Client: The target is a VOC domain-containing protein, possibly just one domain of it. Its site combines a stretch of strands, the neighboring loops and a helix arginine.

Target sequence: MIHHVQVACPAGSEARLRAFYSGTLGWTELDKPPLLAARGGCWFRVPGLGGPDGELHVGVEADFRPARKAHPAFVVDVDAVAAALAAAHHPVRWADPAEIPGRRRFHTFDPVGNRLEFLGTDPGATGRSSGT

Starting minibinder, 81 residues: GLKIVYSEELNKNPEARWHVMYIDPDDDLYKSYKEQKFYKYKDGQFYEVLDKDGRSIDSDALFMFFDSDLSGDEFIALLQQ

A model of the two together, with the target as the first chain:
């Protein structure tokens, strides 16, 4: 399984990132080891849904620019996360449900422009397991 | 020239800037989540980028930009033609 995902940020953006990942999403900030803390950036615990927690590492990158397509995807309670993002005025674009049947998902951006995807569990799996 | 207008909200209200995200920092292109508007940053000031008809650009344009290979300046030029 994936232990963590790393995305990048410009130097000095940490307060905005904390407001988003901890404030809006409710992810607990993790302490960085002292030798790594000098690099700036911030780490967050990503809650698992019935499984182990993961981590998101946001690292300072000189000349940062957001990627167009590269992004992490997180399994979450999509309705709760979308509501939190909407209340904080973050954009939410729901994917067409026909693209991946049975998988509700949306895209957003963090405050520095990293693209993020959030997707739900498959709540209707009974049809799959009962098929003959 | 560019169809832009001085942003009273962002330039006179520093707390509004906390809702600003990068779109293309190489071309000084930004978005505000709260205002649902696109901005150029030039000479220390924010200017709202308008469409060809002088109206605010739709927030769906954000996803259009990131799905494209256009630069921020090429994207603005496309929206203003």
């Amino acid at each position: 399984m994936i232990h963590h995902v790393q995305v990048a940020c410009p130097a000095g953006s940490e307060a905005r990132l904390r407001a988003f990942y901890s404030g809006t999403l409710g992810w607990t900030e993790l302490d960085k080891p002292p030798l790594l803390a000098a690099r700036g950036g911030c780490w967050f615990r990503v809650p698992g849904l019935g499984g182990p927690d993961g981590e998101l590492h946001v690292g300072v990158e000189a000349d940062f620019r957001p990627a167009r397509k590269a992004h992490p995807a997180f399994v979450v309670d999509v309705d709760a996360v979308a509501a939190a993002l909407a209340a904080a005025h973050h954009p939410v674009r729901w994917a067409d449900p026909a693209e991946i049947p049975g998988r509700r998902r949306f895209h957003t951006f963090d405050p520095v422009g990293n693209r993020l995807e959030f997707l739900g569990t498959d709540p209707g799996a009974t049809g799959r397991s009962s098929g003959t | 020239g560019l169809k832009i207008v001085y942003s009273e909200e962002l330039n006179k209200n520093p707390e509004a800037r906390w809702h600003v995200m990068y779109i293309d920092p190489d071309d000084d292109l930004y978005k505000s989540y709260k205002e649902q508007k696109f901005y150029k940053y030039k000479d220390g000031q924010f200017y709202e980028v308008l469409d060809k008809d002088g109206r605010s650009i739709d927030s769906d344009a954000l996803f259009m930009f990131f799905d494209s290979d256009l630069s921020g300046d090429e994207f603005i030029a496309l929206l203003q033609q």

How do they meet?

Consultant: Binder helix 3 lies against target P91, R93, H107 and F109, and its end meets the loop carrying target R68. Binder strand 2 reaches target R16, F64 and P111. All the structures and binding effects here come from computation rather than measurement.

Client: Each trial is compared with the incumbent, the best design so far. What does the binder mutation S68->G do?

Consultant: Predicted binding is much weaker. Binder S68, just past helix 3, makes a backbone hydrogen bond to target R68, and the glycine variant has no reliable placement. Glycine can make the same bond, so its extra flexibility may be the cost.

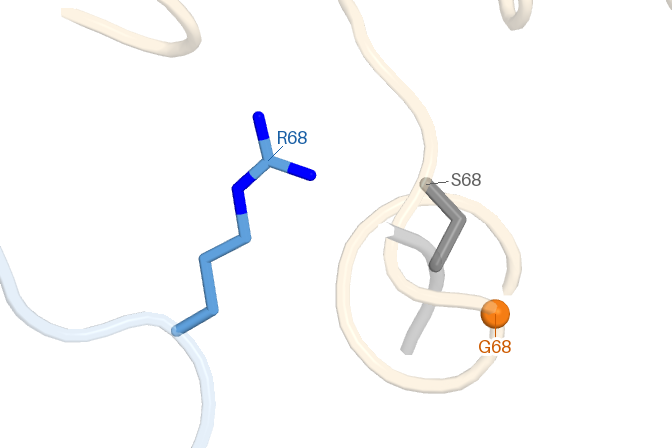
S68->G beside target R68, with the old side chain gray, the new one orange and the target blue. Here and below, any dashes link polar atoms that lie close in one sampled model; the description keeps to bonds found in a majority of the models.

Client: What about L62->F in helix 3?

Consultant: It ranks lower. The leucine rests against target P91 and F109, whereas with phenylalanine the binder's position is uncertain. A rigid ring may fit that space less well.

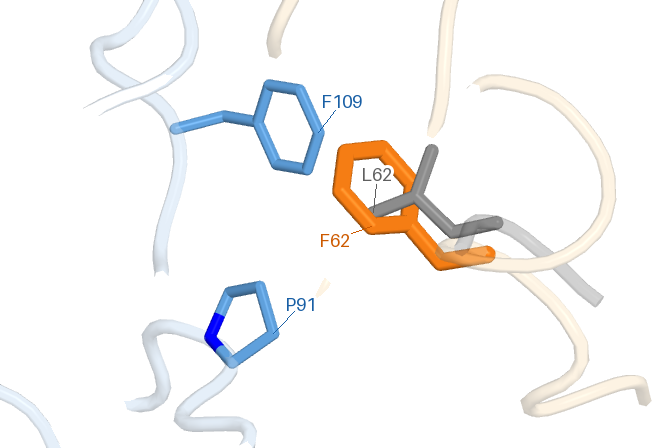
L62->F with target P91 and F109.

Client: And M21->V in strand 2?

Consultant: That is a predicted loss. Methionine touches target F109 and P111, and the shorter, branched valine perhaps cannot reach them, though the variant's complex is too uncertain to confirm this.

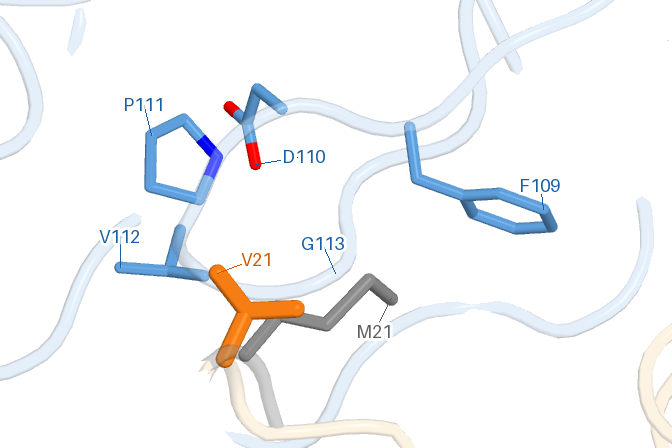
M21->V laid onto the earlier pose, near target F109, P111 and V112.

Client: Suppose W18->Q in helix 2 comes with F66->Y in helix 3.

Consultant: The pair gives a large predicted gain and becomes the incumbent. Binder W18 lies against target A15 and R16, while Q18 makes a backbone hydrogen bond to R16. Binder F66 contacts target P66, R68 and F109. Y66 keeps R68, meets R115 and hydrogen bonds to the backbone of target G113, a bond its added hydroxyl allows.

Elsewhere, binder K31 picks up target F109, binder Y33 adds contact with target F20 and a hydrogen bond to H90, and binder P25 leaves target P66. The new polar bonds may help, but neither mutation can take the credit alone.

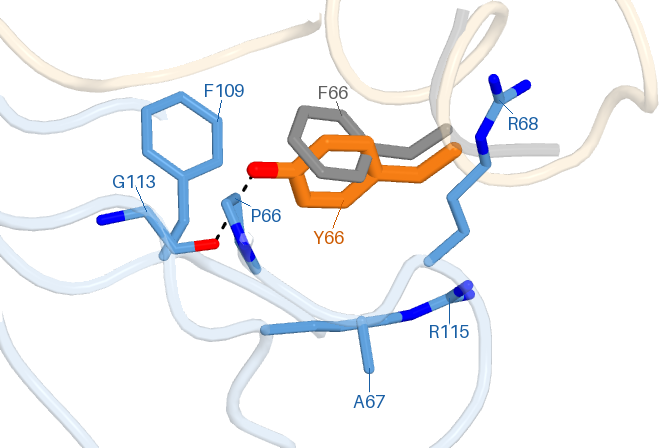
F66->Y among target R68, F109, G113 and R115.

Client: On that design, how do F63->Q and D67->W fare, both in helix 3?

Consultant: They rank far lower. Binder F63 covers target R93, H107, T108 and F109. Binder D67 forms salt bridges with target R93 and R115, plus a backbone hydrogen bond to K69. With both ring and charge gone, no dependable bound arrangement emerges, and either change could be responsible.

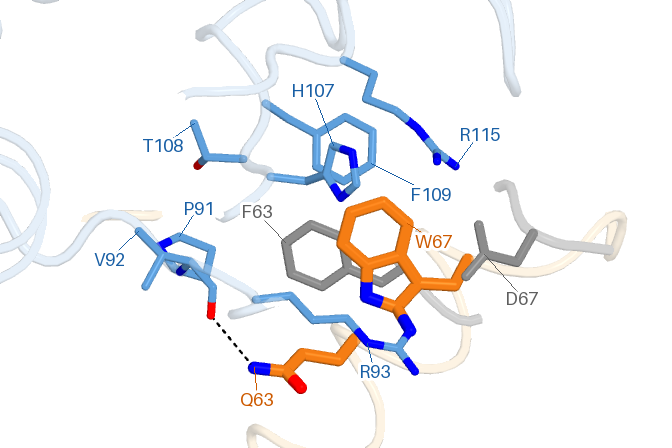
F63->Q and D67->W with target R93, H107, F109 and R115.

Client: And D67->W alone?

Consultant: Predicted binding is again much weaker, with no trustworthy pose, so this mutation is damaging even with binder F63 intact. A small acid suits the neighboring target arginines, and a bulky neutral ring probably forfeits that attraction while crowding them.

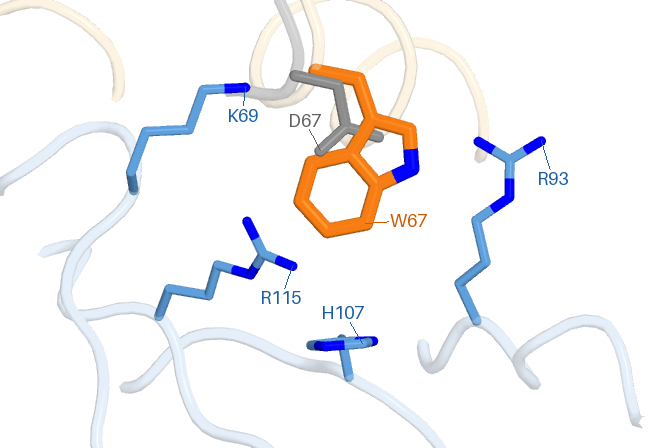
D67->W with target K69, R93, H107 and R115.

Client: What happens with Y22->N in strand 2?

Consultant: Predicted binding is stronger, and the mutation is carried forward. The tyrosine leans on target F64, while asparagine only grazes target P66. Binder Q36 gains a hydrogen bond to the backbone of target H89. Target F109 now meets binder Y66, but loses its contacts with binder M21 and K31 and its backbone bond to Y33. The benefit may come from this resettling more than from asparagine itself.

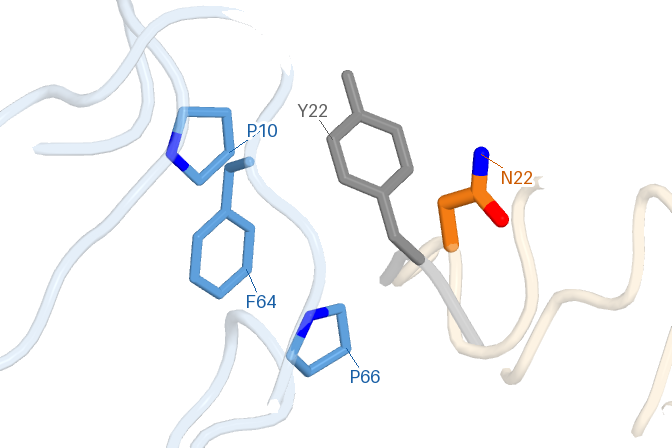
Y22->N near target P10, F64 and P66.

Client: How about P25->K, in the loop after that strand?

Consultant: It brings a large predicted loss. Proline sits against target R65. Lysine instead forms a salt bridge with target D63 and bonds to its backbone, while binder Y33 gains contact with target F109. Those contacts look favorable and do not explain the result.

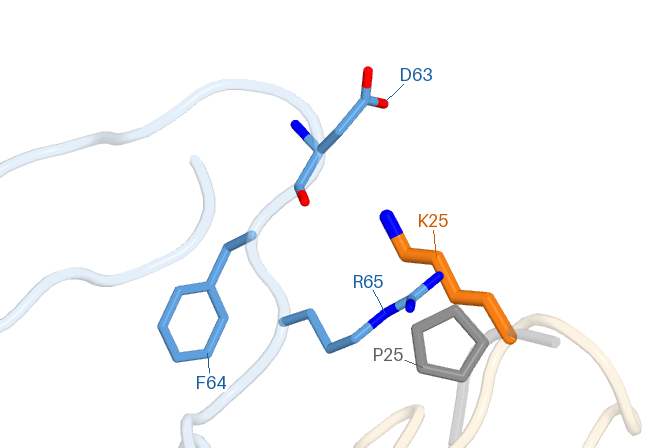
P25->K with target D63, F64 and R65.

Client: And P25->A together with F63->W?

Consultant: That variant ranks far below the incumbent. Alanine only brushes target R65. Tryptophan retains target R93, H107, T108 and F109, but misses P91 and V92, which the incumbent's phenylalanine reaches. Packing thins at both positions, so the blame cannot be assigned to one.

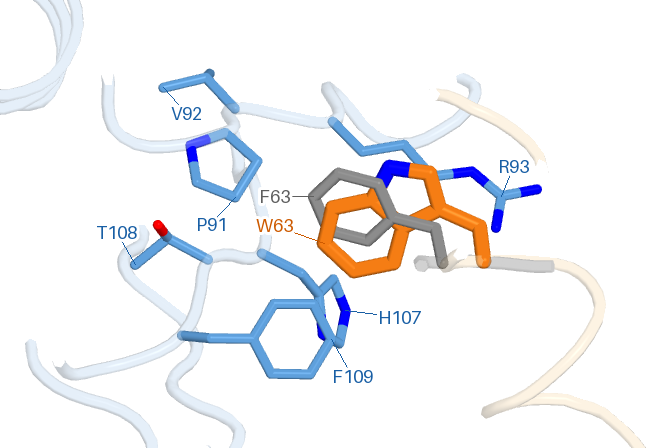
F63->W with target P91, V92, R93, H107 and F109.

Client: What does V20->L do in strand 2?

Consultant: It ranks higher and becomes the incumbent. Valine's backbone hydrogen bond to target R16 disappears, and leucine has no lasting target contact. The binder shifts, however: its E15 forms a salt bridge with target R16, and its H19 lies against R16 and bonds to the backbone of target P111. Binder M21 leaves target P111 and V112, and binder P25 leaves target R65. The effect therefore seems indirect.

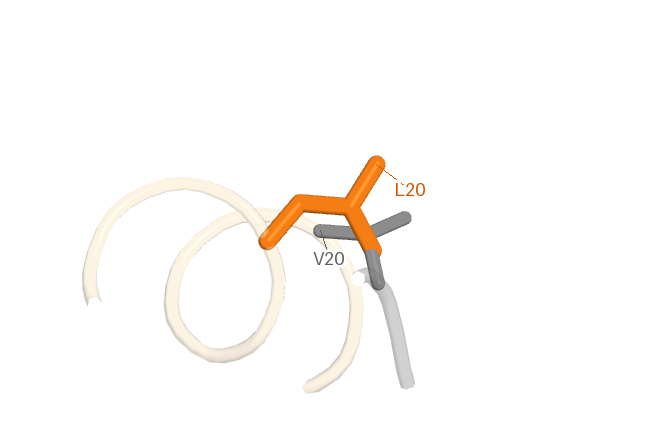
V20->L, with no target residue close enough to draw.

Client: What about the loop mutation K34->H with L62->M?

Consultant: Predicted binding is weaker. Binder K34 bonds to the backbone of target A88 and lies along H89 and H90, whereas histidine merely skims H90 and P91. M62 keeps leucine's contact with target F109. Binder D26 gains a salt bridge to target R68, and binder F63 reaches target V92. Losing lysine's long reach may outweigh these additions, but this trial does not isolate it.

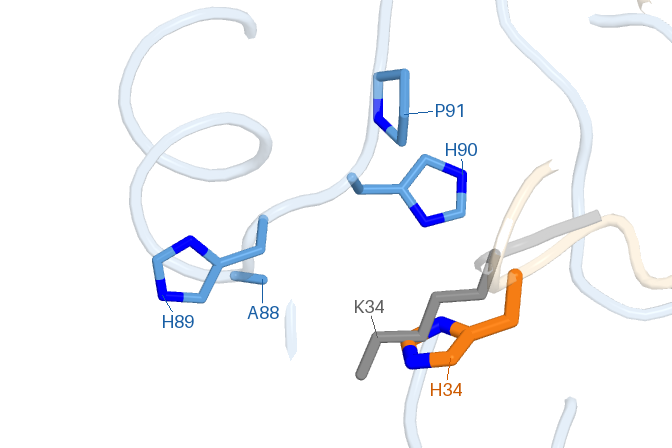
K34->H beside target A88, H89, H90 and P91.

Client: And I4->L in strand 1, paired with P25->K?

Consultant: The predicted loss is large. Neither residue at binder position 4 holds onto the target, nor does P25 in this incumbent, and K25 scarcely reaches target R65. Binder I23 loses target F64, and binder D67 loses its backbone bond to target K69. Lysine is the likelier cause, given its result alone.

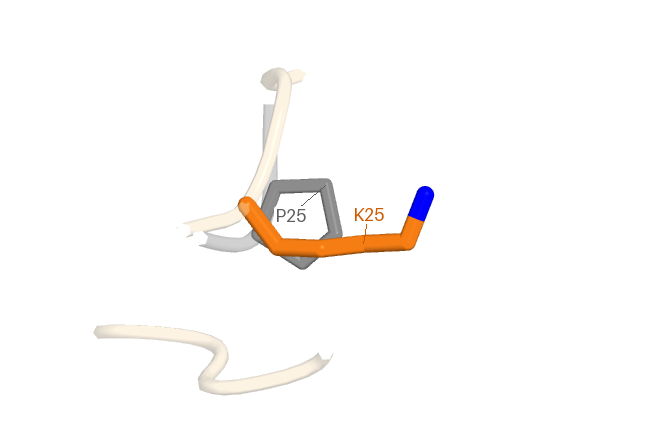
P25->K, with no target residue near enough to show.

Client: What if P25->K comes with M64->K in helix 3?

Consultant: This ranks far lower too. Neither original residue has a steady target contact. K25 makes a backbone hydrogen bond to target R65, and K64 grazes target R93. Binder D26 gains a salt bridge to target R68, but binder K34 loses target A88 and H89, and binder F63 loses target P91. Added positive charge may be unwelcome beside this arginine-rich site.

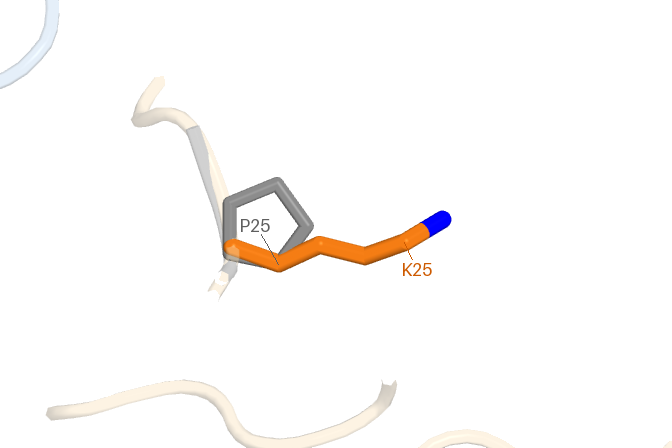
P25->K, without any target residue in drawing range.

Client: How does the loop mutation D27->S fare?

Consultant: Predicted binding is far weaker, and the binder cannot be placed with confidence. Binder D27 has no persistent target contact, so direct contacts offer no explanation. The acid might support the loop's shape or the overall charge balance.

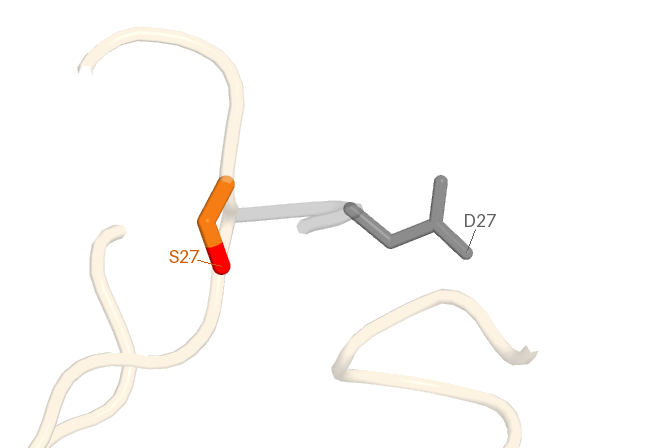
D27->S laid onto the earlier pose, with no target residue close enough to draw.

Client: And Q36->L in strand 4 with F63->H?

Consultant: Together they give a large predicted loss. Binder Q36 touches target P91, and binder F63 spans target P91, R93, H107, T108 and F109. The variant has no reliable pose. Histidine is smaller and more polar than phenylalanine and may cover this patch poorly, though Q36->L could contribute.

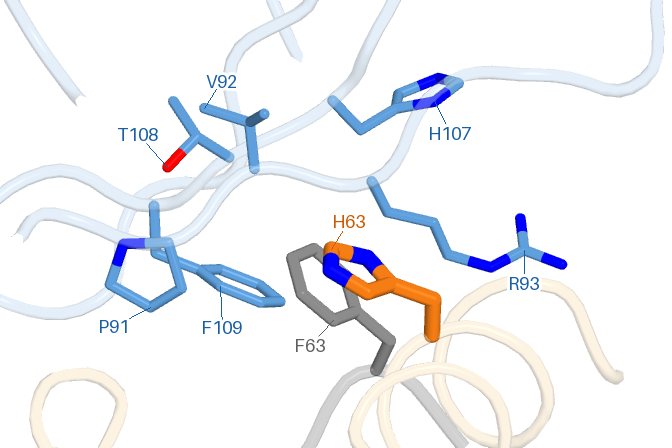
F63->H with target P91, R93, H107, T108 and F109.

Client: What does F65->A do in helix 3?

Consultant: It ranks much lower. Binder F65 lies against target R68 and makes a backbone hydrogen bond to it, while alanine hardly touches it. Binder S68 and D67 lose their backbone bonds to target R68 and K69 respectively, and binder K34 leaves target H89. A new salt bridge from binder D26 to target R68 does not compensate. The ring probably helps align the helix end with the target loop.

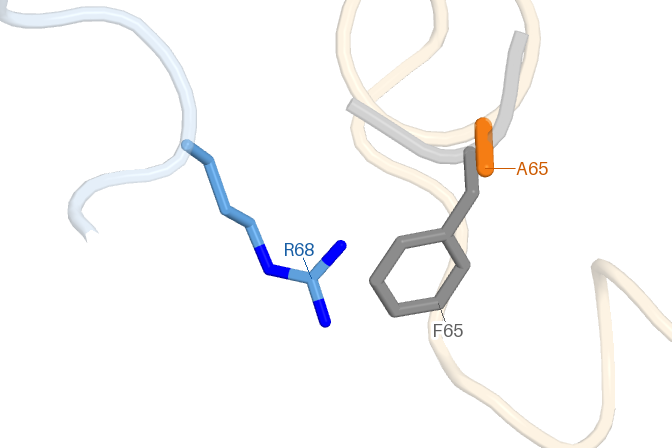
F65->A beside target R68.

Client: What about P25->Y with K31->Y in strand 3?

Consultant: Predicted binding is stronger, making this the incumbent. Neither old residue has a steady contact, but Y25 lies across target F64, R65 and P66, and Y31 meets target P91. The pose shifts: binder L20 makes a backbone bond to target R16 and binder M21 regains target F109 and P111, while binder E15 and H19 give up the contacts they gained earlier. Broad rings plausibly suit these proline-bearing loops, although the tyrosines' contributions cannot be separated.

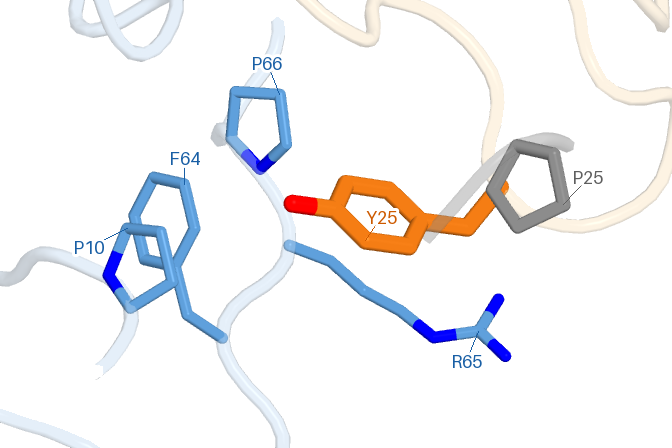
P25->Y with target P10, F64, R65 and P66.

Client: Which design ranks highest overall?

Consultant: That one, carrying W18->Q, V20->L, Y22->N, P25->Y, K31->Y and F66->Y. Its predicted binding is much stronger than the starting design's, and its interface is modelled with confidence.

Its sequence: GLKIVYSEELNKNPEARQHLMNIDYDDDLYYSYKEQKFYKYKDGQFYEVLDKDGRSIDSDALFMFYDSDLSGDEFIALLQQ

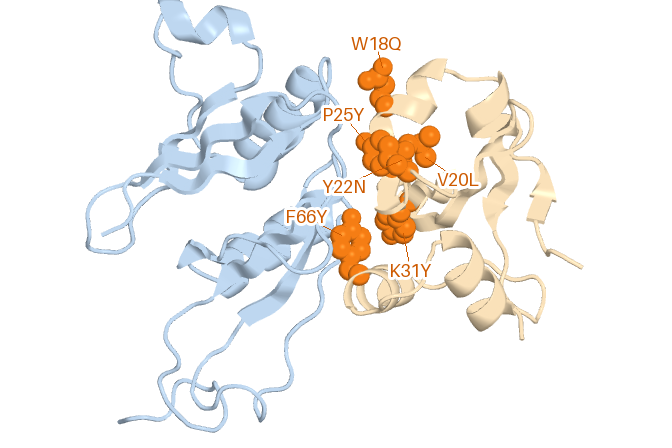
The whole final complex, with the target pale blue, the binder pale orange and side chains that differ from the start as orange spheres.

Client: So what does this target want from a binder?

Consultant: The predictions favor an interface built on binder helix 3. It has leucine at 62 against target F109, phenylalanine at 63 across the patch around target H107, and aspartate at 67 between target R93 and R115. Binder F65 lies along target R68, which also takes backbone bonds from binder F65, S68 and L70. Tyrosine at 66 adds a bond to target G113, though its support, like that for F63, comes from paired mutations.

Around that core, they favor methionine at binder position 21 for target F109 and P111, leucine at 20, asparagine at 22, and tyrosines at 25 and 31 as a pair covering the target loops. They disfavor glycine at 68, valine at 21, alanine at 65, phenylalanine at 62, tryptophan at 67, serine in place of the acid at 27, and lysine at 25, even when it forms a salt bridge.